# Reading side-chain swaps in a minibinder against RsmD

The target is RsmD, a bacterial enzyme that methylates a guanine in 16S ribosomal RNA. Its designed partner is a helical minibinder of 70 residues.

Target sequence: MRIISGSKRGHRLVEWEESGIRPMRDFVRSALFNILGDLVADSHFLDLFCGTGSVGLEALSRGAAEVTFVDKSPGACGIVRRNLDLLGFVDQGNVLQRDYAEGIDHLERRGRRYELIFLGPPYDKGLADSALRIMVEHPILTADGLIVSEVRNKTRLDERYGPLERVDRRIYGDNVLDFYALERAGDRRRMRRKAMRRKSESDSKEEDNSRNER

Starting binder sequence: MRKRKLLSLEETQAIFRRPIQELRRREREAGSPEERAFFKAARTELAKAGFRAWVAQARRHRDEDDDADD

Computed backbone of the complex, before any changes:
Amino acid sequence: MRIISGSKRGHRLVEWEESGIRPMRDFVRSALFNILGDLVADSHFLDLFCGTGSVGLEALSRGAAEVTFVDKSPGACGIVRRNLDLLGFVDQGNVLQRDYAEGIDHLERRGRRYELIFLGPPYDKGLADSALRIMVEHPILTADGLIVSEVRNKTRLDERYGPLERVDRRIYGDNVLDFYALERAGDRRRMRRKAMRRKSESDSKEEDNSRNER
Amino acid sequence: MRKRKLLSLEETQAIFRRPIQELRRREREAGSPEERAFFKAARTELAKAGFRAWVAQARRHRDEDDDADD
């Protein structure tokens, strides 16, 4: 596996072939970062189920200011640390060997906030849904930040988790990227104004119809 | 007041793509570290604004779908 783009493009990553960890396929990882585009540069990026770190390491190569790598596996975290050293990113990588729920709580308590959060959990265990629910209770996303979840096509994540709203869905065969953003404080006022606007628009339509009937 | 068609998500992203590409070009061609930092900061903030616009359009499309379902 190699870095696709950025300052370390083409560098080979250390892999853990016997782990059973399936890294994101190159074309899906490329599509993800094409969509994220210039948001990656200077961002604080969280790779929550990082595995051997292919997503977070790509973010660093593309200019993320810092990546936090969370995984409960000591083997996976060891590989991430080796790759950080190999690529010269030790000072920009923070490796947190913890379960994802404990990791989120830990980061929240330290006041950490991320512009970009990636969820790449093992398939078919409901962990993407669980992580999204936990991040509603323990917010670590910036106001203009984005959460991206990779799931199988047959997996149905909710369109909304509290203030988090799915704003895009990209399908790549059996792999899907779901994109979530926070509902802003003004959105609640917008929803109240939408209800009142609906009434006002009804009144306006009645007035326009009366004029046309003349 | 003219009625406006709601931009697609693709159209919204396209509005910001060219200005961001220009700032990236200027960043690459900068003659000093200070000039490079200026264009990098400008590009970064414009990328954030473009993404915020993209999200806002996604919400407007969803709101219109909800109204149609009513």

The site on the target mixes hydrophobic and charged surface. Ile35 lies in a helix, followed by a loop carrying Asp38, Leu39 and Asp42. Another loop presents Asp144, strands supply Leu146, Glu165, Val167 and Asp168, and a helical stretch adds Asp187, Arg190 and Lys194. The starting binder meets this surface with its first and second helices.

All structures and binding outcomes here come from computer models of the interface, not from measurements. Each candidate makes one swap in the best design so far and is compared with it.

## 1. W54D

With W54D, the binder is predicted to bind more weakly than the starting design. Trp54, on the binder's second helix, rests against the target's Val167 and Asp168. The aspartate variant cannot be placed reliably on the target, so its contacts are unknown. Plausibly it suffers from losing a broad ring and bringing a negative charge toward Asp168. Trp54 stays.

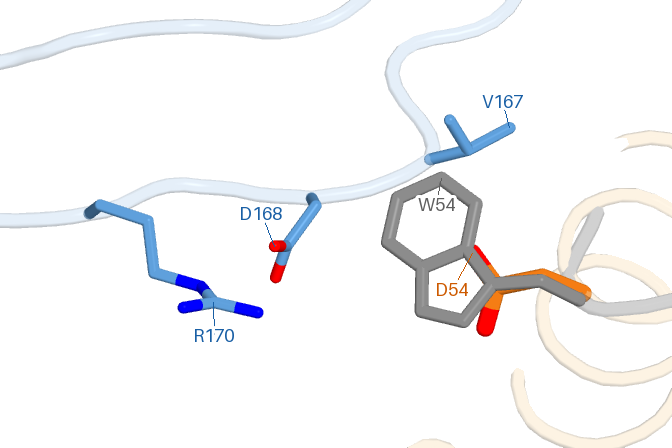
W54D laid onto the earlier pose, with the old side chain in gray, the new one in orange, and target Val167, Asp168 and Arg170 in blue. The close-ups each come from a single predicted structure, whose polar contacts are dashed; the discussion ignores those that don't recur across predictions.

## 2. W54Y

Between the starting design and the W54Y candidate, neither is predicted to be the better binder. Tyrosine trades tryptophan's packing for contact with the target's Ile35 and Leu146 and a hydrogen bond to Asp168. Elsewhere, salt bridges from binder Arg59 to target Asp187 and from binder Asp67 to target Arg197 disappear. Read alongside the aspartate result, this suggests that position 54 needs an aromatic ring but accepts more than one kind. The swap is not carried forward.

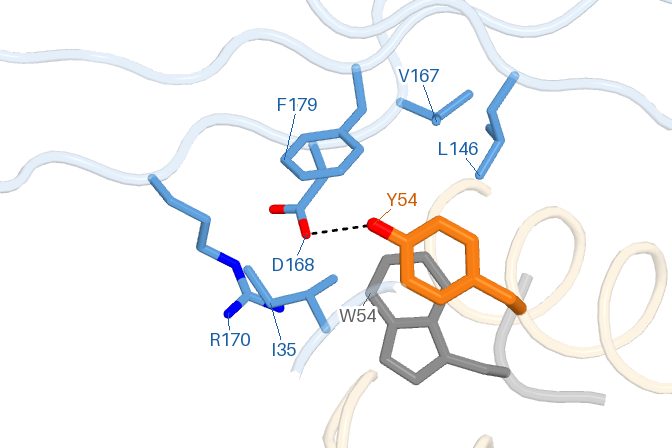
W54Y among target Ile35, Leu146, Val167 and Asp168.

## 3. K40R

For K40R, the prediction is unchanged binding. Lys40, on the binder's second helix, only grazes the target's Asp42, and arginine does the same. Keeping the charge at so marginal a contact would be expected to matter little. Binder Ala58 and Arg62 lose their packing on target Val167 and Glu165, respectively, and binder Asp67 loses its salt bridge, with no evident net cost. Lys40 remains.

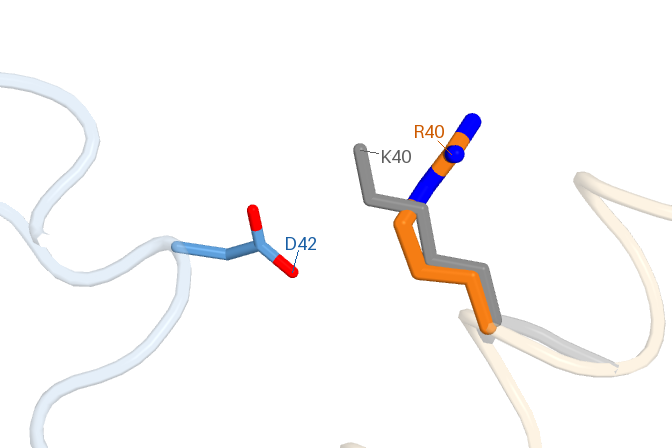
K40R beside target Asp42, with the old binder laid onto the new pose.

## 4. K48V

Carrying K48V, the binder is expected to bind about as before. Lys48, on its second helix, has no lasting contact with the target, whereas valine leans against the target's Asp144. A small hydrocarbon probably gains little from touching a charged loop residue, so an added contact need not be an improvement. The starting design is still the best design so far.

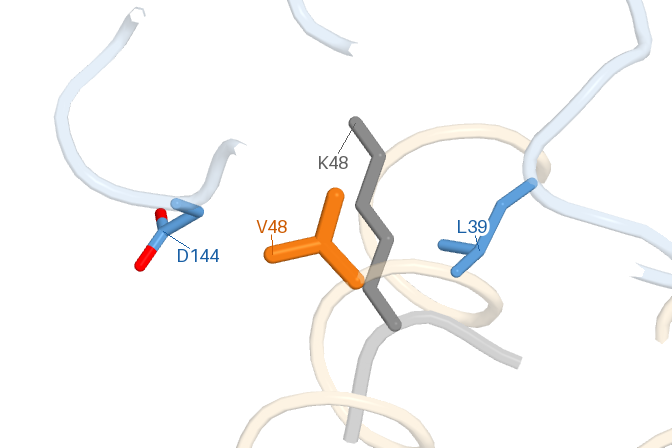
K48V near target Leu39 and Asp144.

## 5. R62D

R62D comes out about neutral for predicted binding. Arg62, on the binder's second helix, lies against the target's Glu165, forms a salt bridge with it, and donates a hydrogen bond to the backbone of Arg166. Aspartate gives these up and puts a negative charge near Glu165.

Meanwhile, binder Lys40 gains packing on target Asp42 and binder Asp63 on target Lys194, while binder Ala58 parts from Val167. The contacts do not readily explain why the charge reversal is tolerated. The swap is set aside.

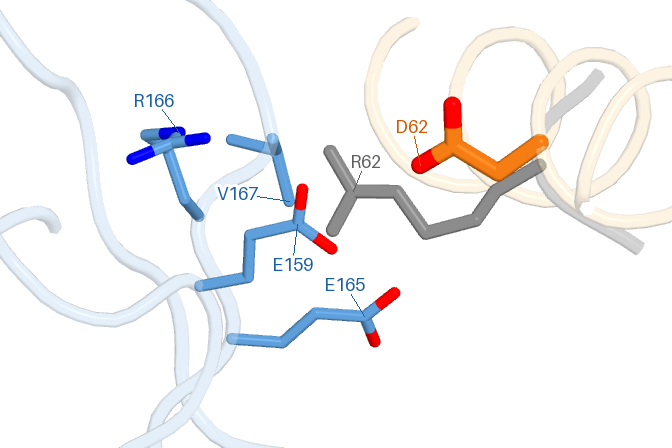
R62D with target Glu159, Glu165, Arg166 and Val167.

## 6. Q13L

As for Q13L, this candidate is predicted to bind far more tightly. Gln13, on the binder's first helix, makes no consistent contact, but leucine settles against the target's Gly37 and Leu39. Binder Arg24 also gains a salt bridge to target Asp42, and binder Phe51 reaches target Glu115 and Leu116.

The likely benefit is that a nonpolar side chain now covers hydrophobic surface that glutamine leaves unused. Q13L is carried forward in the best design so far.

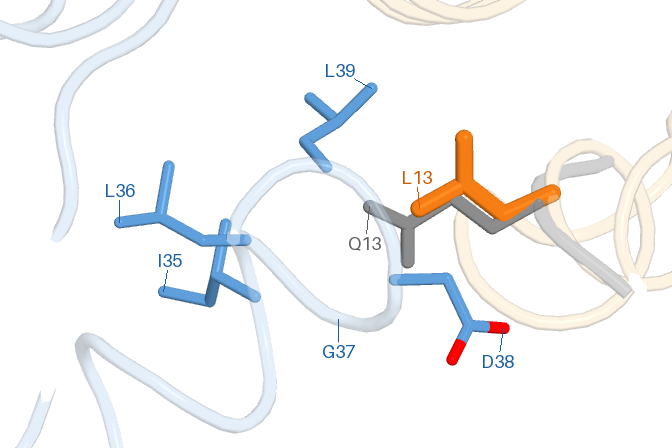
Q13L by the target stretch from Ile35 to Leu39, with the old binder laid onto the new pose.

## 7. G50K

With G50K, modelled binding is far weaker than for the best design so far. Gly50, on the binder's second helix, just brushes the target's Leu39. Lysine packs against that residue, but the binder's Leu13 loses its hold there. The long, charged side chain seems to crowd out a better hydrophobic partner, suggesting that glycine is useful for the room it leaves. Gly50 is kept.

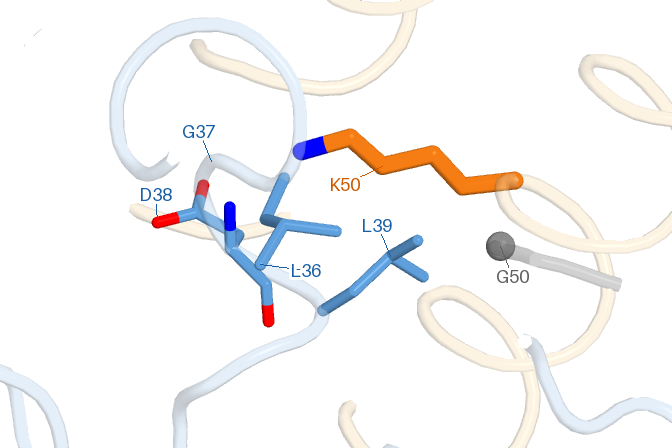
G50K alongside target Leu36, Gly37, Asp38 and Leu39.

## 8. R59Y

Of the R59Y candidate and the best design so far, the latter is predicted to bind much better. Arg59, on the binder's second helix, forms salt bridges with the target's Glu165 and Asp187 and rests on Val167. With tyrosine, no dependable arrangement of the complex emerges. A neutral ring presumably cannot replace a positive charge between acidic neighbors, and the swap is dropped.

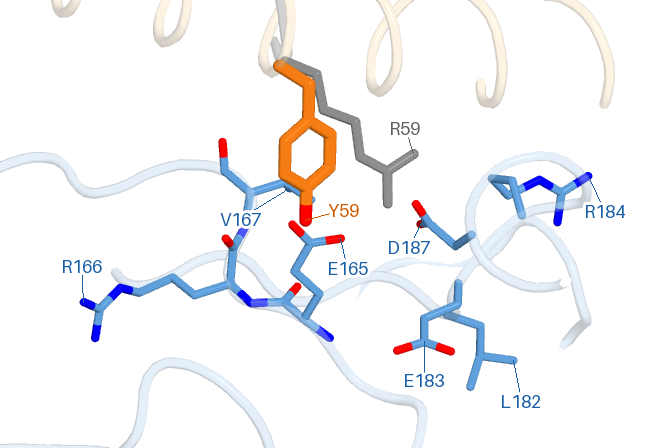
R59Y laid onto the earlier pose, near target Glu165, Val167, Leu182 and Asp187.

## 9. R59E

For R59E, the prediction is greatly weakened binding. Glutamate reverses the charge that pairs the binder's Arg59 with the target's Glu165 and Asp187. Repulsion is a reasonable inference, although the variant's placement is too uncertain to show it. A similar reversal is tolerated at binder position 62, so salt bridges that look alike can differ widely in value. Arg59 stays.

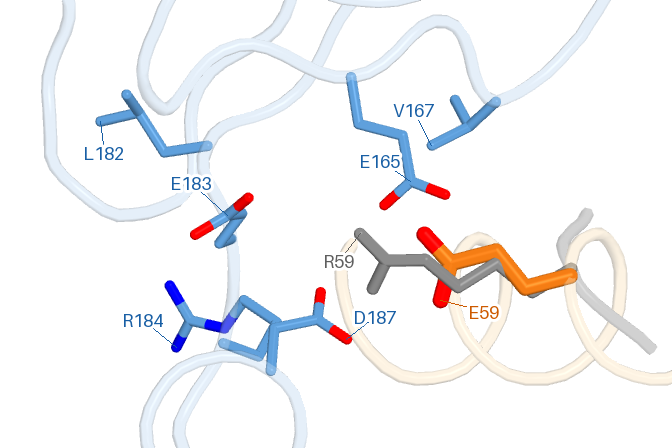
R59E laid onto the earlier pose, with target Glu165, Val167, Arg184 and Asp187.

## 10. R17L

Carrying R17L, the binder is expected to bind far less readily. Arg17, on its first helix, both lies against the target's Asp38 and forms a salt bridge with it. Leucine preserves the packing but cannot pair with the charge, and may shield the carboxylate from water without compensation. The residue that suits position 13, opposite a leucine, appears ill matched opposite an acid. Arg17 is retained.

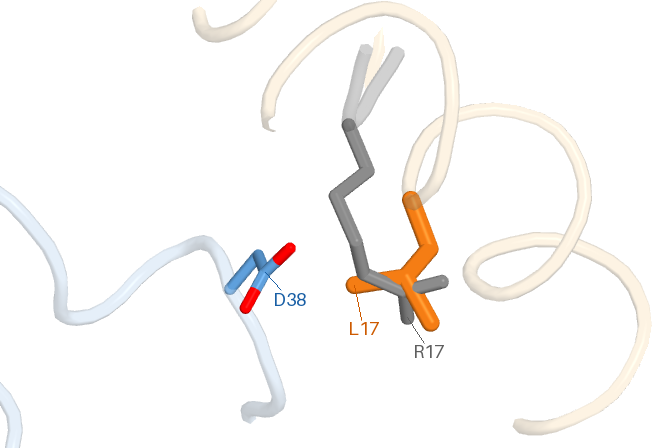
R17L next to target Asp38.

## 11. R59H

R59H counts as a large loss for predicted binding. Histidine is shorter than arginine and mostly uncharged at neutral pH, so it is unlikely to maintain the salt bridges to the target's Glu165 and Asp187. Again, the model offers no trustworthy placement. Tyrosine, glutamate and histidine all lack arginine's combination of reach and steady positive charge, which is probably what this position needs. The swap is discarded.

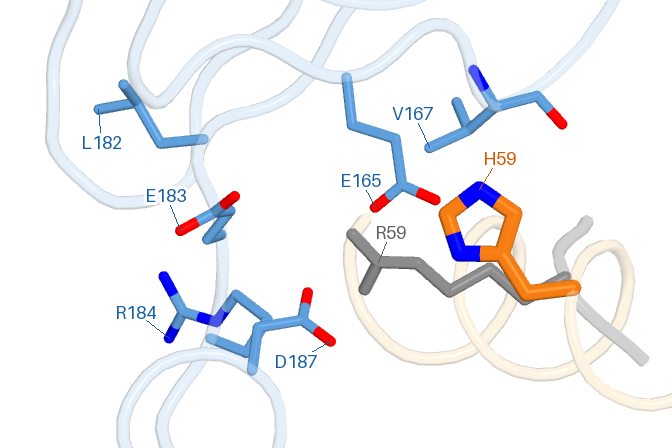
R59H laid onto the earlier pose, beside target Glu165, Val167, Leu182 and Asp187.

## 12. F51Q

As for F51Q, the candidate is predicted to bind much more loosely. Phe51, on the binder's second helix, nestles among the target's Leu39, Glu115, Leu116, Asp144 and Gly145. Glutamine touches Leu39 and Leu146 and hydrogen-bonds to the backbone of Asp144, and the binder shifts on the target.

Binder Leu9, Ile20 and Lys40 gain packing, but Trp54 loses its packing and backbone hydrogen bond with target Ile35, and Arg24 loses its salt bridge to target Asp42. The new contacts apparently cannot repay the loss of a well-surrounded hydrophobic ring. Phe51 stays.

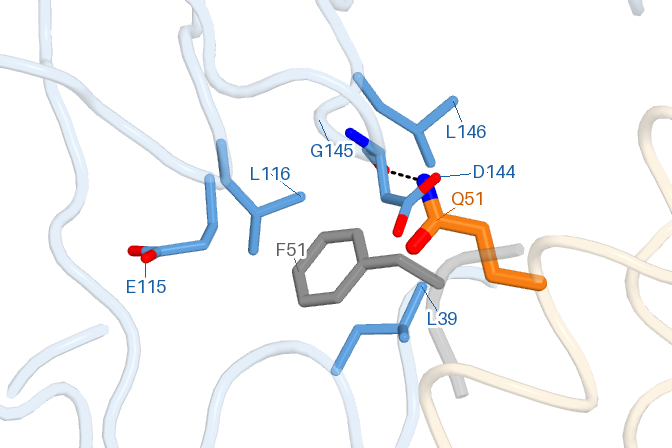
F51Q among target Leu39, Glu115, Leu116, Asp144, Gly145 and Leu146.

## 13. A58V

With A58V, the binder is predicted to bind more strongly than the best design so far. Ala58, on its second helix, scarcely reaches the target's Val167. Valine packs against it, plausibly filling a small hydrophobic gap.

Other contacts move too. Binder Leu9 and Glu10 meet target Ile35, and binder Ile20 meets Asp38. Binder Arg17 and Arg24 lose their salt bridges to Asp38 and Asp42, respectively, and Phe51 leaves Glu115. The Arg17 bridge can thus go in an improved design, so its loss may not fully explain R17L. A58V joins Q13L in the best design so far.

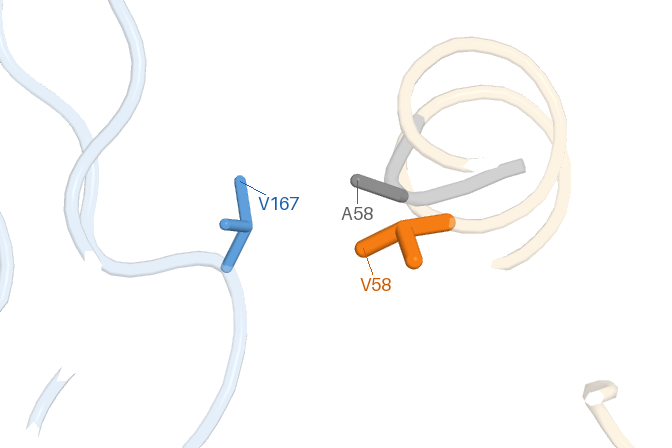
A58V opposite target Val167, with the old binder laid onto the new pose.

## 14. R43A

Between the best design so far and the R43A candidate, the better predicted binder is the candidate. Arg43, on the binder's second helix, forms a salt bridge with the target's Asp42, while alanine makes no persistent contact. The binder's Arg24 now switches its salt bridge from target Asp38 to Asp42.

Removing an arginine may ease crowding among positive side chains around Asp42, though the contacts alone do not settle the reason. R43A is carried forward with Q13L/A58V.

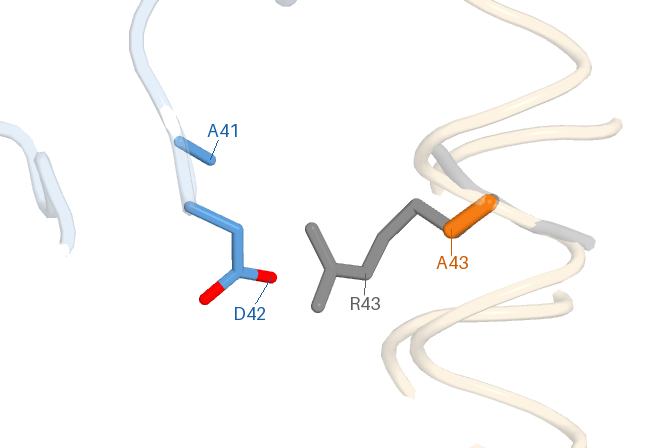
R43A near target Ala41 and Asp42.

## 15. L9Y

For L9Y, the prediction is sharply weakened binding. Leu9, on the binder's first helix, sits against the target's Ile35, as does tyrosine. However, binder Glu10 comes away from Ile35 and binder Leu13 from Leu39, while Phe51 exchanges target Asp144 for Ala181. The larger ring may keep its own contact at the expense of its neighbors. Leu9 remains.

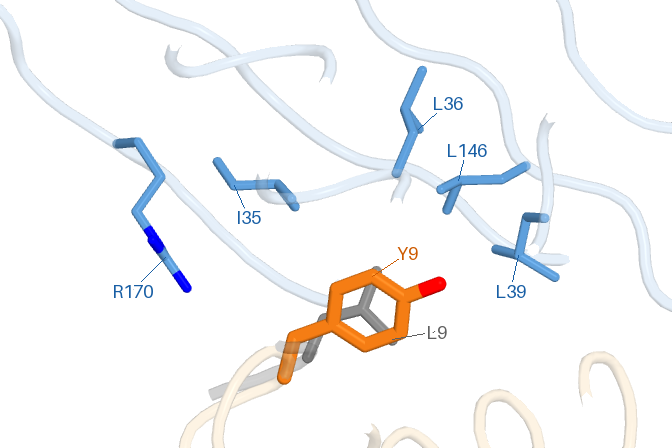
L9Y with target Ile35, Leu36, Leu39, Leu146 and Arg170.

## 16. F51V

Carrying F51V, the binder is expected to bind less readily. Valine keeps phenylalanine's contacts with the target's Leu39 and Leu146 but falls short of Asp144 and Gly145. Together with the glutamine result, this suggests that binder position 51 needs both hydrophobic character and enough size to span the patch. The swap is not kept.

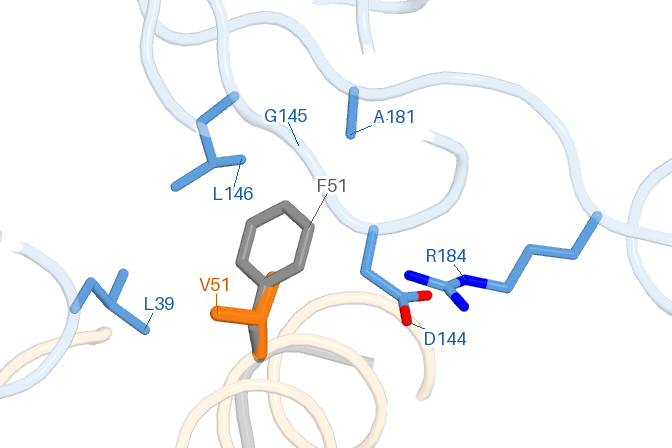
F51V among target Leu39, Asp144, Gly145 and Leu146.

## 17. L9F

L9F amounts to a major setback for predicted binding. Like leucine, phenylalanine touches the target's Ile35, yet binder Glu10 and Leu13 again lose their packing on target Ile35 and Leu39. Because phenylalanine lacks tyrosine's hydroxyl, the shared problem is probably the bulk and shape of the ring. Leu9 is retained.

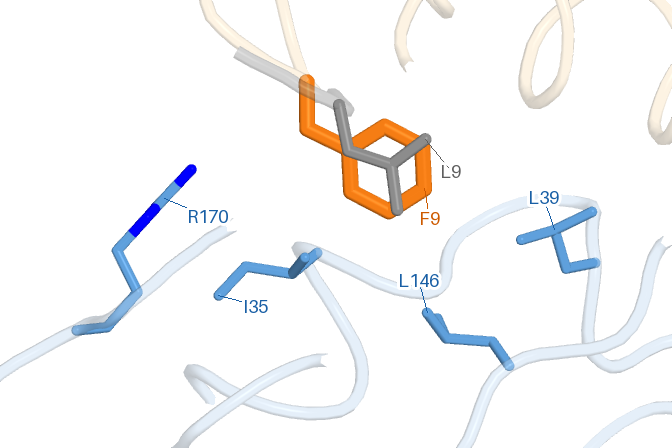
L9F beside target Ile35, Leu39, Leu146 and Arg170.

## The resulting design and what the target wants

The best design overall carries Q13L/R43A/A58V. It is predicted to bind far better than the starting design, and its interface is modelled with confidence.

Final binder sequence: MRKRKLLSLEETLAIFRRPIQELRRREREAGSPEERAFFKAAATELAKAGFRAWVAQVRRHRDEDDDADD

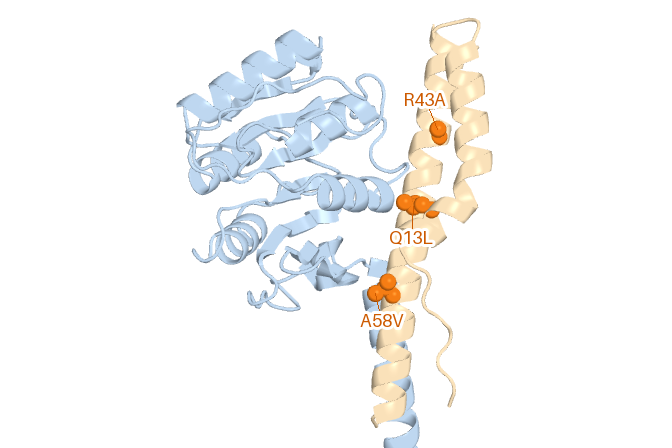
The whole final complex, with the target in pale blue, the binder in pale orange, and the Q13L/R43A/A58V side chains as orange spheres.

The predictions favor hydrophobic side chains sized to their places. On the binder's first helix, these are leucines at positions 9 and 13, covering the target's Ile35 and Leu39. On the second, they are phenylalanine at 51, spanning target Leu39 and Asp144 to Leu146, an aromatic ring at 54 near target Asp168, and valine at 58 against target Val167.

They favor positive charge selectively. Arginine is preferred at binder position 59, facing target Glu165 and Asp187, and over leucine at 17, near target Asp38. By contrast, the swaps tried at binder positions 40, 48 and 62 make little difference, and alanine is preferred to arginine at 43, with binder Arg24 and Lys40 pairing with target Asp42.

The predictions argue against aromatic rings at binder position 9, a long side chain such as lysine at 50, a smaller or polar residue at 51, an acid at 54, and giving up the positive charge at 59. Above all, they favor side chains that fit their own patch of the target while leaving the hydrophobic packing around its Ile35 and Leu39 intact.